# Nanobody mutations against a DUF5615 domain-containing protein

The target is a DUF5615 domain-containing protein from Cyanophyceae.

Target sequence: MIRLYLDEDSQDRSLLRALRARNIDAIAVQEPQTEGLIDVEQLRLATKQRRVLYSHNIGDFYQLHTEFIASGEKHSRIALLAQNYSVGEQVRAILEFISNKTAEEMESQLEFLSKYLRS

Starting nanobody, numbered sequentially: QVQLVESGGGLVQAGGTLKLSCAASGSDGELVYEAWYRQAPGKQRELVASITDNDGIFYADSVKGRFTISKDNAENTLYLRMNSLKPEDTAVYYCKAIVLYGGELILYWGQGTQVTVSS

Co-folded model of the target and the binder:
Amino acid sequence: MIRLYLDEDSQDRSLLRALRARNIDAIAVQEPQTEGLIDVEQLRLATKQRRVLYSHNIGDFYQLHTEFIASGEKHSRIALLAQNYSVGEQVRAILEFISNKTAEEMESQLEFLSKYLRS
Amino acid sequence: QVQLVESGGGLVQAGGTLKLSCAASGSDGELVYEAWYRQAPGKQRELVASITDNDGIFYADSVKGRFTISKDNAENTLYLRMNSLKPEDTAVYYCKAIVLYGGELILYWGQGTQVTVSS
């Protein structure tokens, strides 16, 4: 069963509440100080927690993914969605992603969730 | 809540060794991520080393091979052993931790300890 880590810039209390209301296991770092986690720390923390990292920060996490692949460092997965979607759309995309993927097939993969929102 | 207190800083000649400690107190949760950062005058804080567990250790390129991060889980204490110190290692060194408590990840910073390396 896929579990989520919402990165610092993508966490939204309404999103967290909506996901948890659907019994989706999602977590985020609470009350970041003036200097929170950098992207590589977030990916490593999510990986240690065995969680898929969900982020709106497409450019930065795509770059980090390519660096992990090149160096042979593994991660638990990155799921990306642009910032211009409503909470409802984000929940729908996440639910479709979870229903279409298994945890076993997903090591060191990167997914764009916008494909789940095409009508 | 958690408090992080760094110690072990001081003045040392180039080529010298120091061991920094970061004691965590008041914790009701699990420490799931710990790191050392440093900030030289007029510069941004930079990651020096991090540890998620004994298998998840990272070092910045500038300190790799000279610095060793470790932790004592029984004492809730994080260490940074710094060998072959250079004047460019002069900085305030900060401890950072992420605590998993009540299903939430909570970020804490220490207050810092000064390390000065004279040539």

All structures and binding effects here are predicted, not measured.

## D53Y and I106R

How does a mutant with tyrosine in CDR2 and arginine in CDR3 fare?

Prediction: Computed binding goes down. Neither it nor the starting design docks reliably, so contacts cannot explain why. The start remains the baseline.

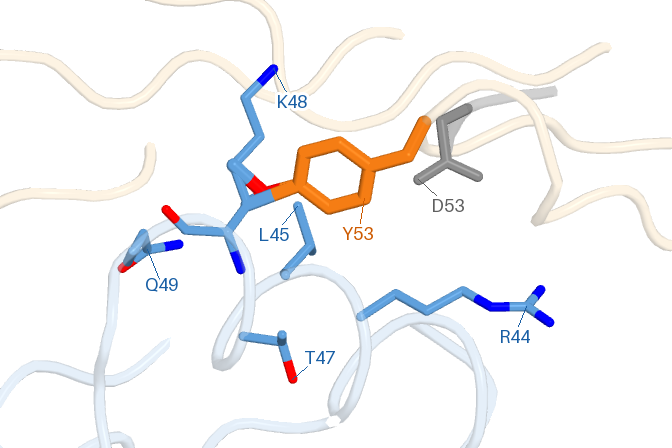
D53Y near target Arg44, Leu45 and Lys48, with the old binder overlaid on the new pose (old side chain gray, new orange, target residues blue). Here and below, any dashes link polar atoms that lie close in one sampled model; the text goes by what most predictions agree on, which may be fewer bonds.

## Y33D and L100I

What if CDR1 trades a ring for an acid while a CDR3 leucine becomes isoleucine?

Prediction: The pair is expected to hurt. The binding position stays uncertain, and the baseline stands.

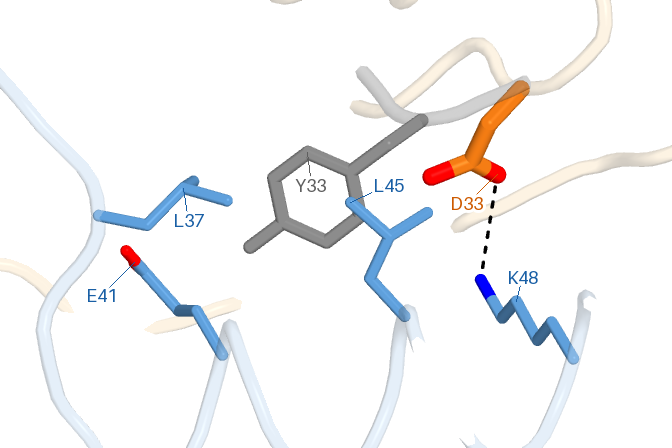
Y33D near target Leu37, Glu41, Leu45 and Lys48.

## V32A and I106M

What comes of a smaller CDR1 residue and a more flexible one in CDR3?

Prediction: This mutant is inferior by the score and is dropped, again without a dependable model to interpret.

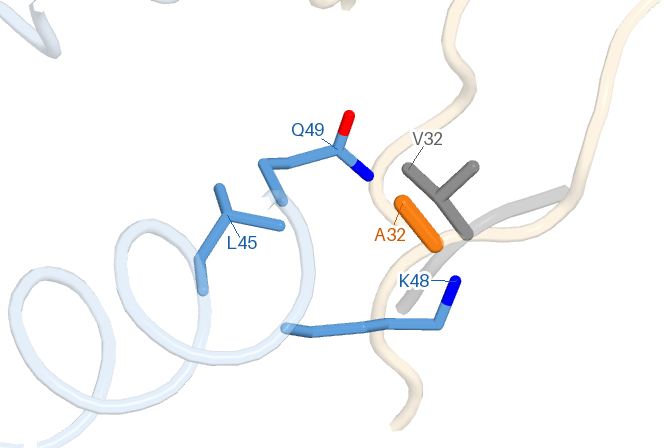
V32A near target Leu45, Lys48 and Gln49.

## D53N and F58Y

How does CDR2 respond to losing a charge and gaining a hydroxyl?

Prediction: Computed binding falls. The docking remains unresolved, and neither mutation is kept.

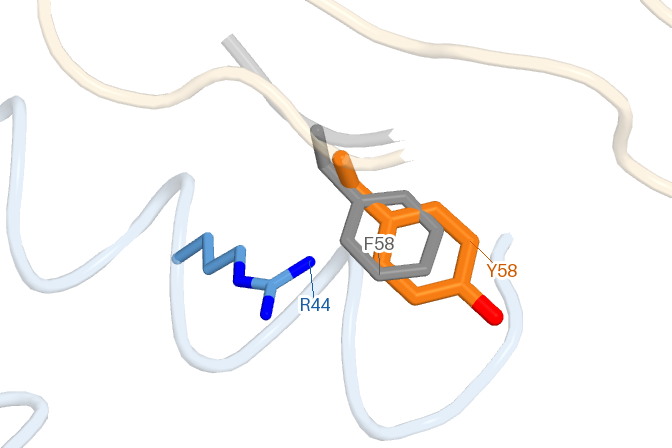
F58Y near target Arg44.

## Y33L and I98V

What happens with smaller nonpolar side chains in CDR1 and CDR3?

Prediction: The pair is expected to help greatly and becomes the baseline. A credible complex appears, with binder Leu33 against target Glu41 and Leu45, and binder Val98 also against Leu45. Compact side chains may let the nanobody settle onto this helix, though neither mutation can be credited alone.

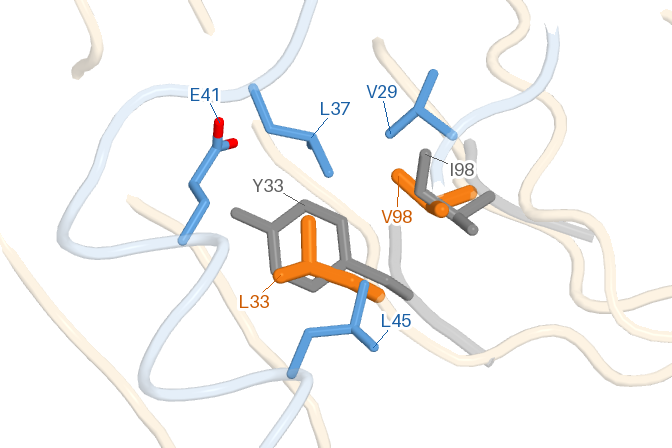
Y33L and I98V near target Val29, Leu37, Glu41 and Leu45.

## I106L

Does moving a side-chain branch in CDR3 matter?

Prediction: Computed binding goes down, so Ile106 stays. Isoleucine rests against target Gln30, whereas leucine only grazes it, and binder Val98 loses target Leu45. Branching next to the backbone may suit this spot better.

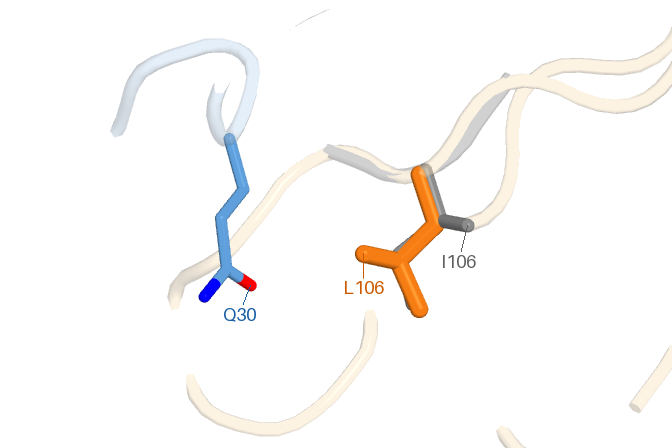
I106L near target Gln30.

## T52L and V99E

What follows from making CDR2 more hydrophobic and adding an acid to CDR3?

Prediction: The mutant is superior by the score and becomes the baseline. Binder Thr52 touched target Arg44 and Lys48, with a backbone hydrogen bond to the latter. Leu52 instead lies against Leu45 and Lys48, while position 99 has no lasting contact before or after.

Binder Leu47, Phe58 and Val98 lose target Glu41, Val40 and Leu45, respectively. The new leucine pairing plausibly outweighs these losses, but Glu99 could contribute indirectly.

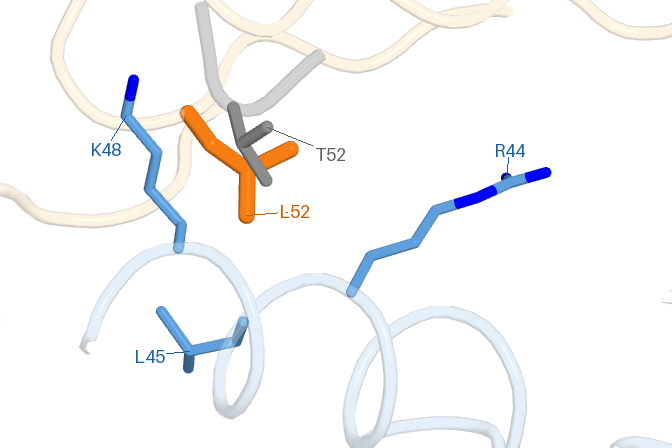
T52L near target Arg44, Leu45 and Lys48.

## L52F and F58N

What if CDR2 gains a ring at one position and loses one at another?

Prediction: These mutations are expected to hurt badly and are discarded. Binder Phe52 adds target Arg44 to its contacts, but Asn58 keeps only Arg44 where Phe58 also covered Glu73. Binder Lys96 gains target Leu37, while binder Leu33, Asp53 and Leu100 lose packing. Either crowding at 52 or the missing ring at 58 could be responsible.

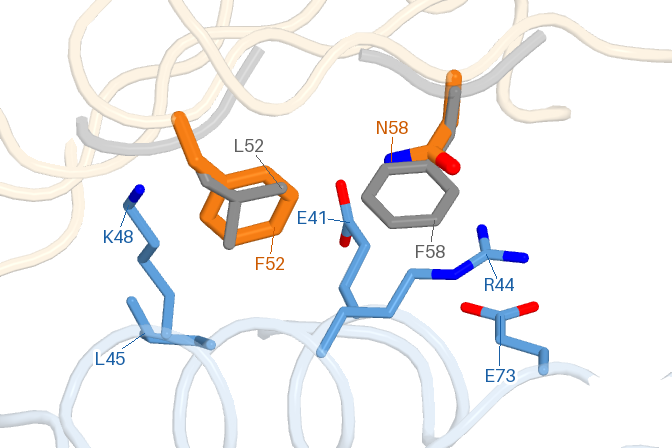
L52F and F58N near target Glu41, Arg44, Leu45, Lys48 and Glu73.

## L52P and F58L

How do proline and leucine fare at these CDR2 positions?

Prediction: Computed binding drops sharply, leaving the baseline unchanged. Binder Pro52 loses target Leu45 and only brushes Arg44 and Lys48, while Leu58 exchanges Glu73 for Val40. Binder Ile106 also loses target Gln30, and Trp109 its hydrogen bond to the Glu35 backbone. Poorer coverage of the helix may shift the whole nanobody.

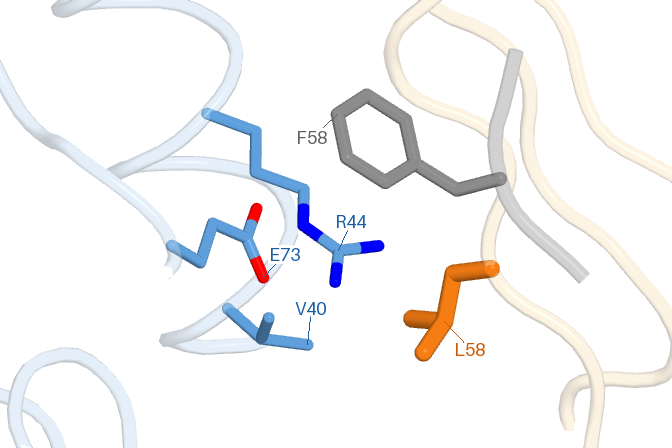
F58L near target Val40, Arg44 and Glu73.

## L107V

What does shortening this CDR3 side chain do?

Prediction: Computed binding goes up, making this the baseline. Binder Val107 retains target Gly36 and Leu37 but gives up Val29. Lost contact does not explain a gain; valine may fit this loop more easily or favor an extended CDR3 backbone.

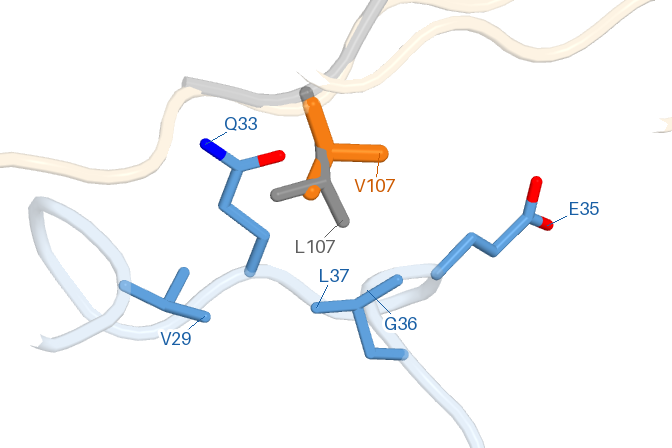
L107V near target Val29, Gln33, Glu35, Gly36 and Leu37.

## E104L

What if a CDR3 acid becomes hydrophobic?

Prediction: Computed binding is essentially unchanged, and Glu104 stays. Binder Leu104 keeps the contact with target Gln30 but forfeits salt bridges to Arg13 and Arg20. These bridges may add little overall, since pairing charges costs them some hydration.

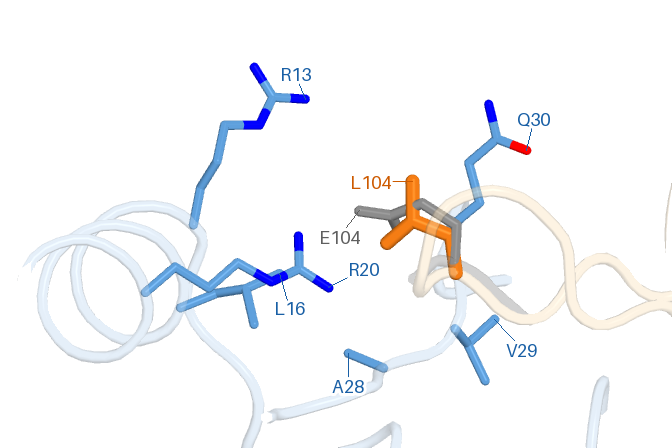
E104L near target Arg13, Arg20 and Gln30.

## L52I

How does leucine's isomer do in CDR2?

Prediction: The mutant is about level by the score, so Leu52 remains. Binder Ile52 keeps target Leu45 and Lys48 and adds Arg44. Binder Asp55 takes over the Lys48 salt bridge from Asp53, which now hydrogen-bonds to target Gln49. Either branched shape seems to suit the helix.

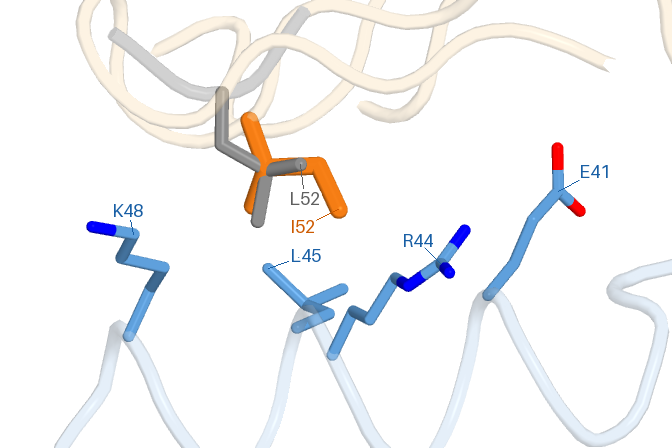
L52I near target Arg44, Leu45 and Lys48.

## L33F and G103T

What comes of enlarging residues in CDR1 and CDR3?

Prediction: This mutant is far inferior by the score and is set aside. Binder Phe33 reaches target Leu37 and Leu45 as well as Glu41. Binder Thr103 keeps glycine's backbone hydrogen bond to target Arg20 and adds another.

Elsewhere, binder Val107 loses target Leu37 and Glu104 its bridge to Arg13. The ring may crowd the interface, or threonine may strain a loop that needs glycine's flexibility.

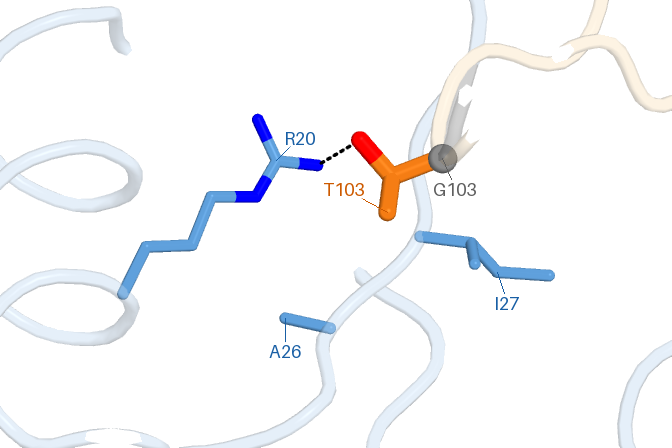
G103T near target Arg20, Ala26 and Ile27.

## L100F

How does an aromatic ring fare at this CDR3 position?

Prediction: It is expected to hurt severely, so Leu100 stays. Both side chains touch target Ile27, but the mutant's Glu104 loses target Arg13 and Gln30, and other contacts rearrange. The contacts do not readily explain so large a drop, though the ring may displace CDR3.

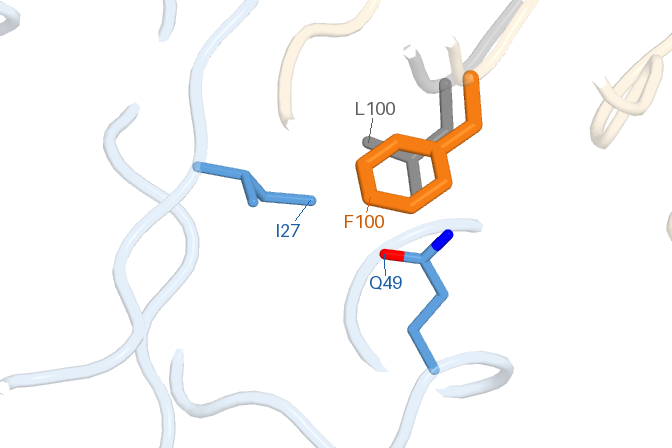
L100F near target Ile27 and Gln49.

## L52A and D53H

What if CDR2 loses both bulk and a negative charge?

Prediction: Computed binding falls steeply, and the baseline holds. Binder Ala52 touches target Lys48 but no longer Leu45. His53 also touches Lys48 without aspartate's salt bridge, which passes to binder Asp55. L52I tolerates that same handover, so lost hydrophobic contact is the likelier cause, although the mutations are not separated.

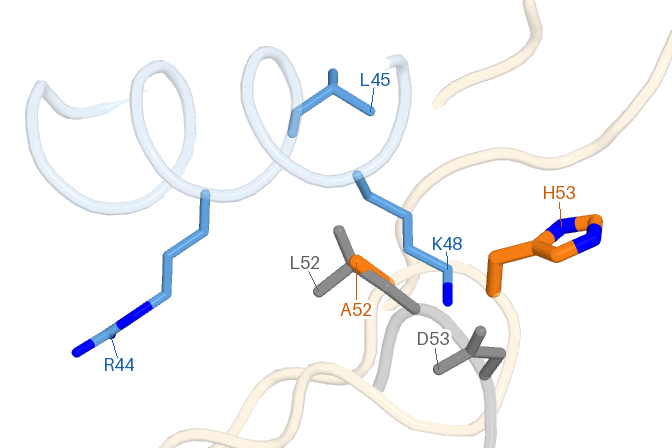
L52A and D53H near target Arg44, Leu45 and Lys48.

## V98A and L105P

How does CDR3 respond to alanine and proline?

Prediction: The pair is expected to hurt greatly and is dropped. No reliable complex remains. In the baseline, binder Val98 touches target Leu37, while Leu105 nestles among Tyr5, Ile27, Ala28, Val29 and Leu45 and forms backbone hydrogen bonds with Ala28 and Gln30. Proline lacks a backbone NH and probably disrupts this pairing; alanine may cost packing too.

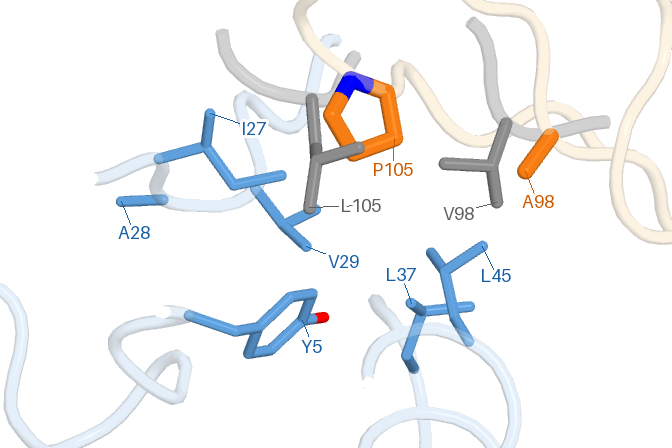
L105P and V98A near target Tyr5, Ile27, Ala28, Val29, Leu37 and Leu45.

## L105N

What about a polar side chain of similar size in this CDR3 position?

Prediction: Computed binding goes far down, and Leu105 is retained. Binder Asn105 preserves both backbone bonds, still touches target Val29 and Leu45, and adds a hydrogen bond to Gln49. However, it loses packing with Tyr5, Ile27 and Ala28, and binder Glu104 loses both salt bridges. Since E104L tolerates losing those bridges, a poorly filled hydrophobic pocket is the likelier explanation.

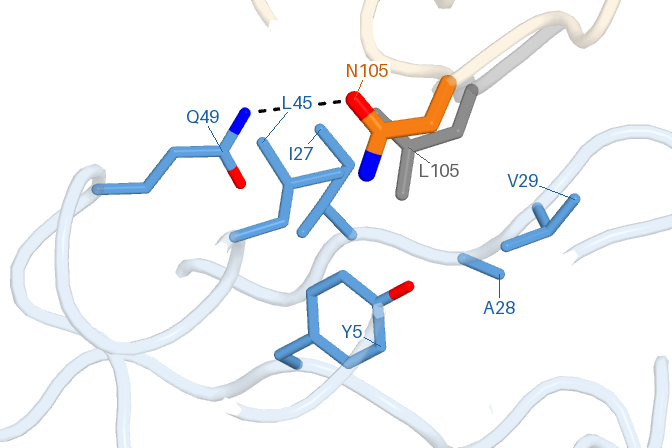
L105N near target Tyr5, Ile27, Ala28, Val29, Leu45 and Gln49.

## The resulting design

The best design carries Y33L, T52L, I98V, V99E and L107V. It is far superior to the start by the score, with a confidently modelled interface.

Final sequence: QVQLVESGGGLVQAGGTLKLSCAASGSDGELVLEAWYRQAPGKQRELVASILDNDGIFYADSVKGRFTISKDNAENTLYLRMNSLKPEDTAVYYCKAVELYGGELIVYWGQGTQVTVSS

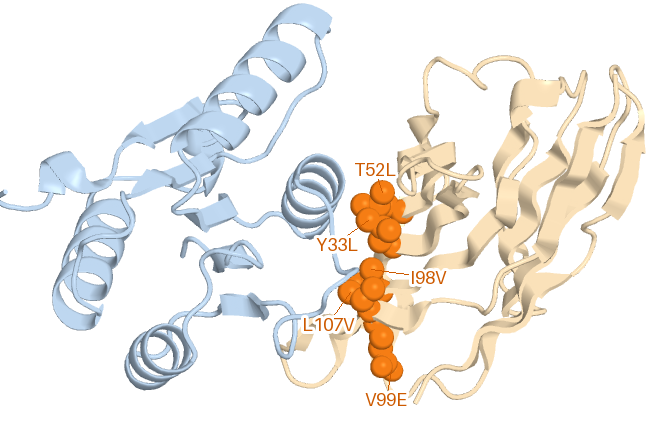
The whole complex, with the target pale blue, the binder pale orange and side chains that differ from the start as orange spheres.

## What this target wants

The predictions favor a CDR3 that pairs its backbone with target Ala28 and Gln30 and places Leu105 in the neighboring hydrophobic pocket. Single mutations also support binder Leu100 against target Ile27, Ile106 against Gln30, and the compact Val107 against Gly36 and Leu37.

Along the target helix, they favor leucine or isoleucine at binder position 52, covering Leu45 and Lys48. Binder Leu33 against target Glu41, Phe58 against Arg44 and Glu73, Val98 against Leu37, and Gly103 beside Arg20 are also favored, though only on evidence from paired mutations.

Binder Tyr37 and Lys96 form polar contacts with target Glu41, as binder Arg45 and Trp109 do with Glu35, but their importance is untested. The charge at binder position 104 appears optional.

The predictions argue against asparagine at 105 and phenylalanine at 100 and, less directly, against proline at 52 or 105, alanine at 52, and rings at 33 or 52. A close fit of medium-sized nonpolar side chains appears to matter more than extra contacts.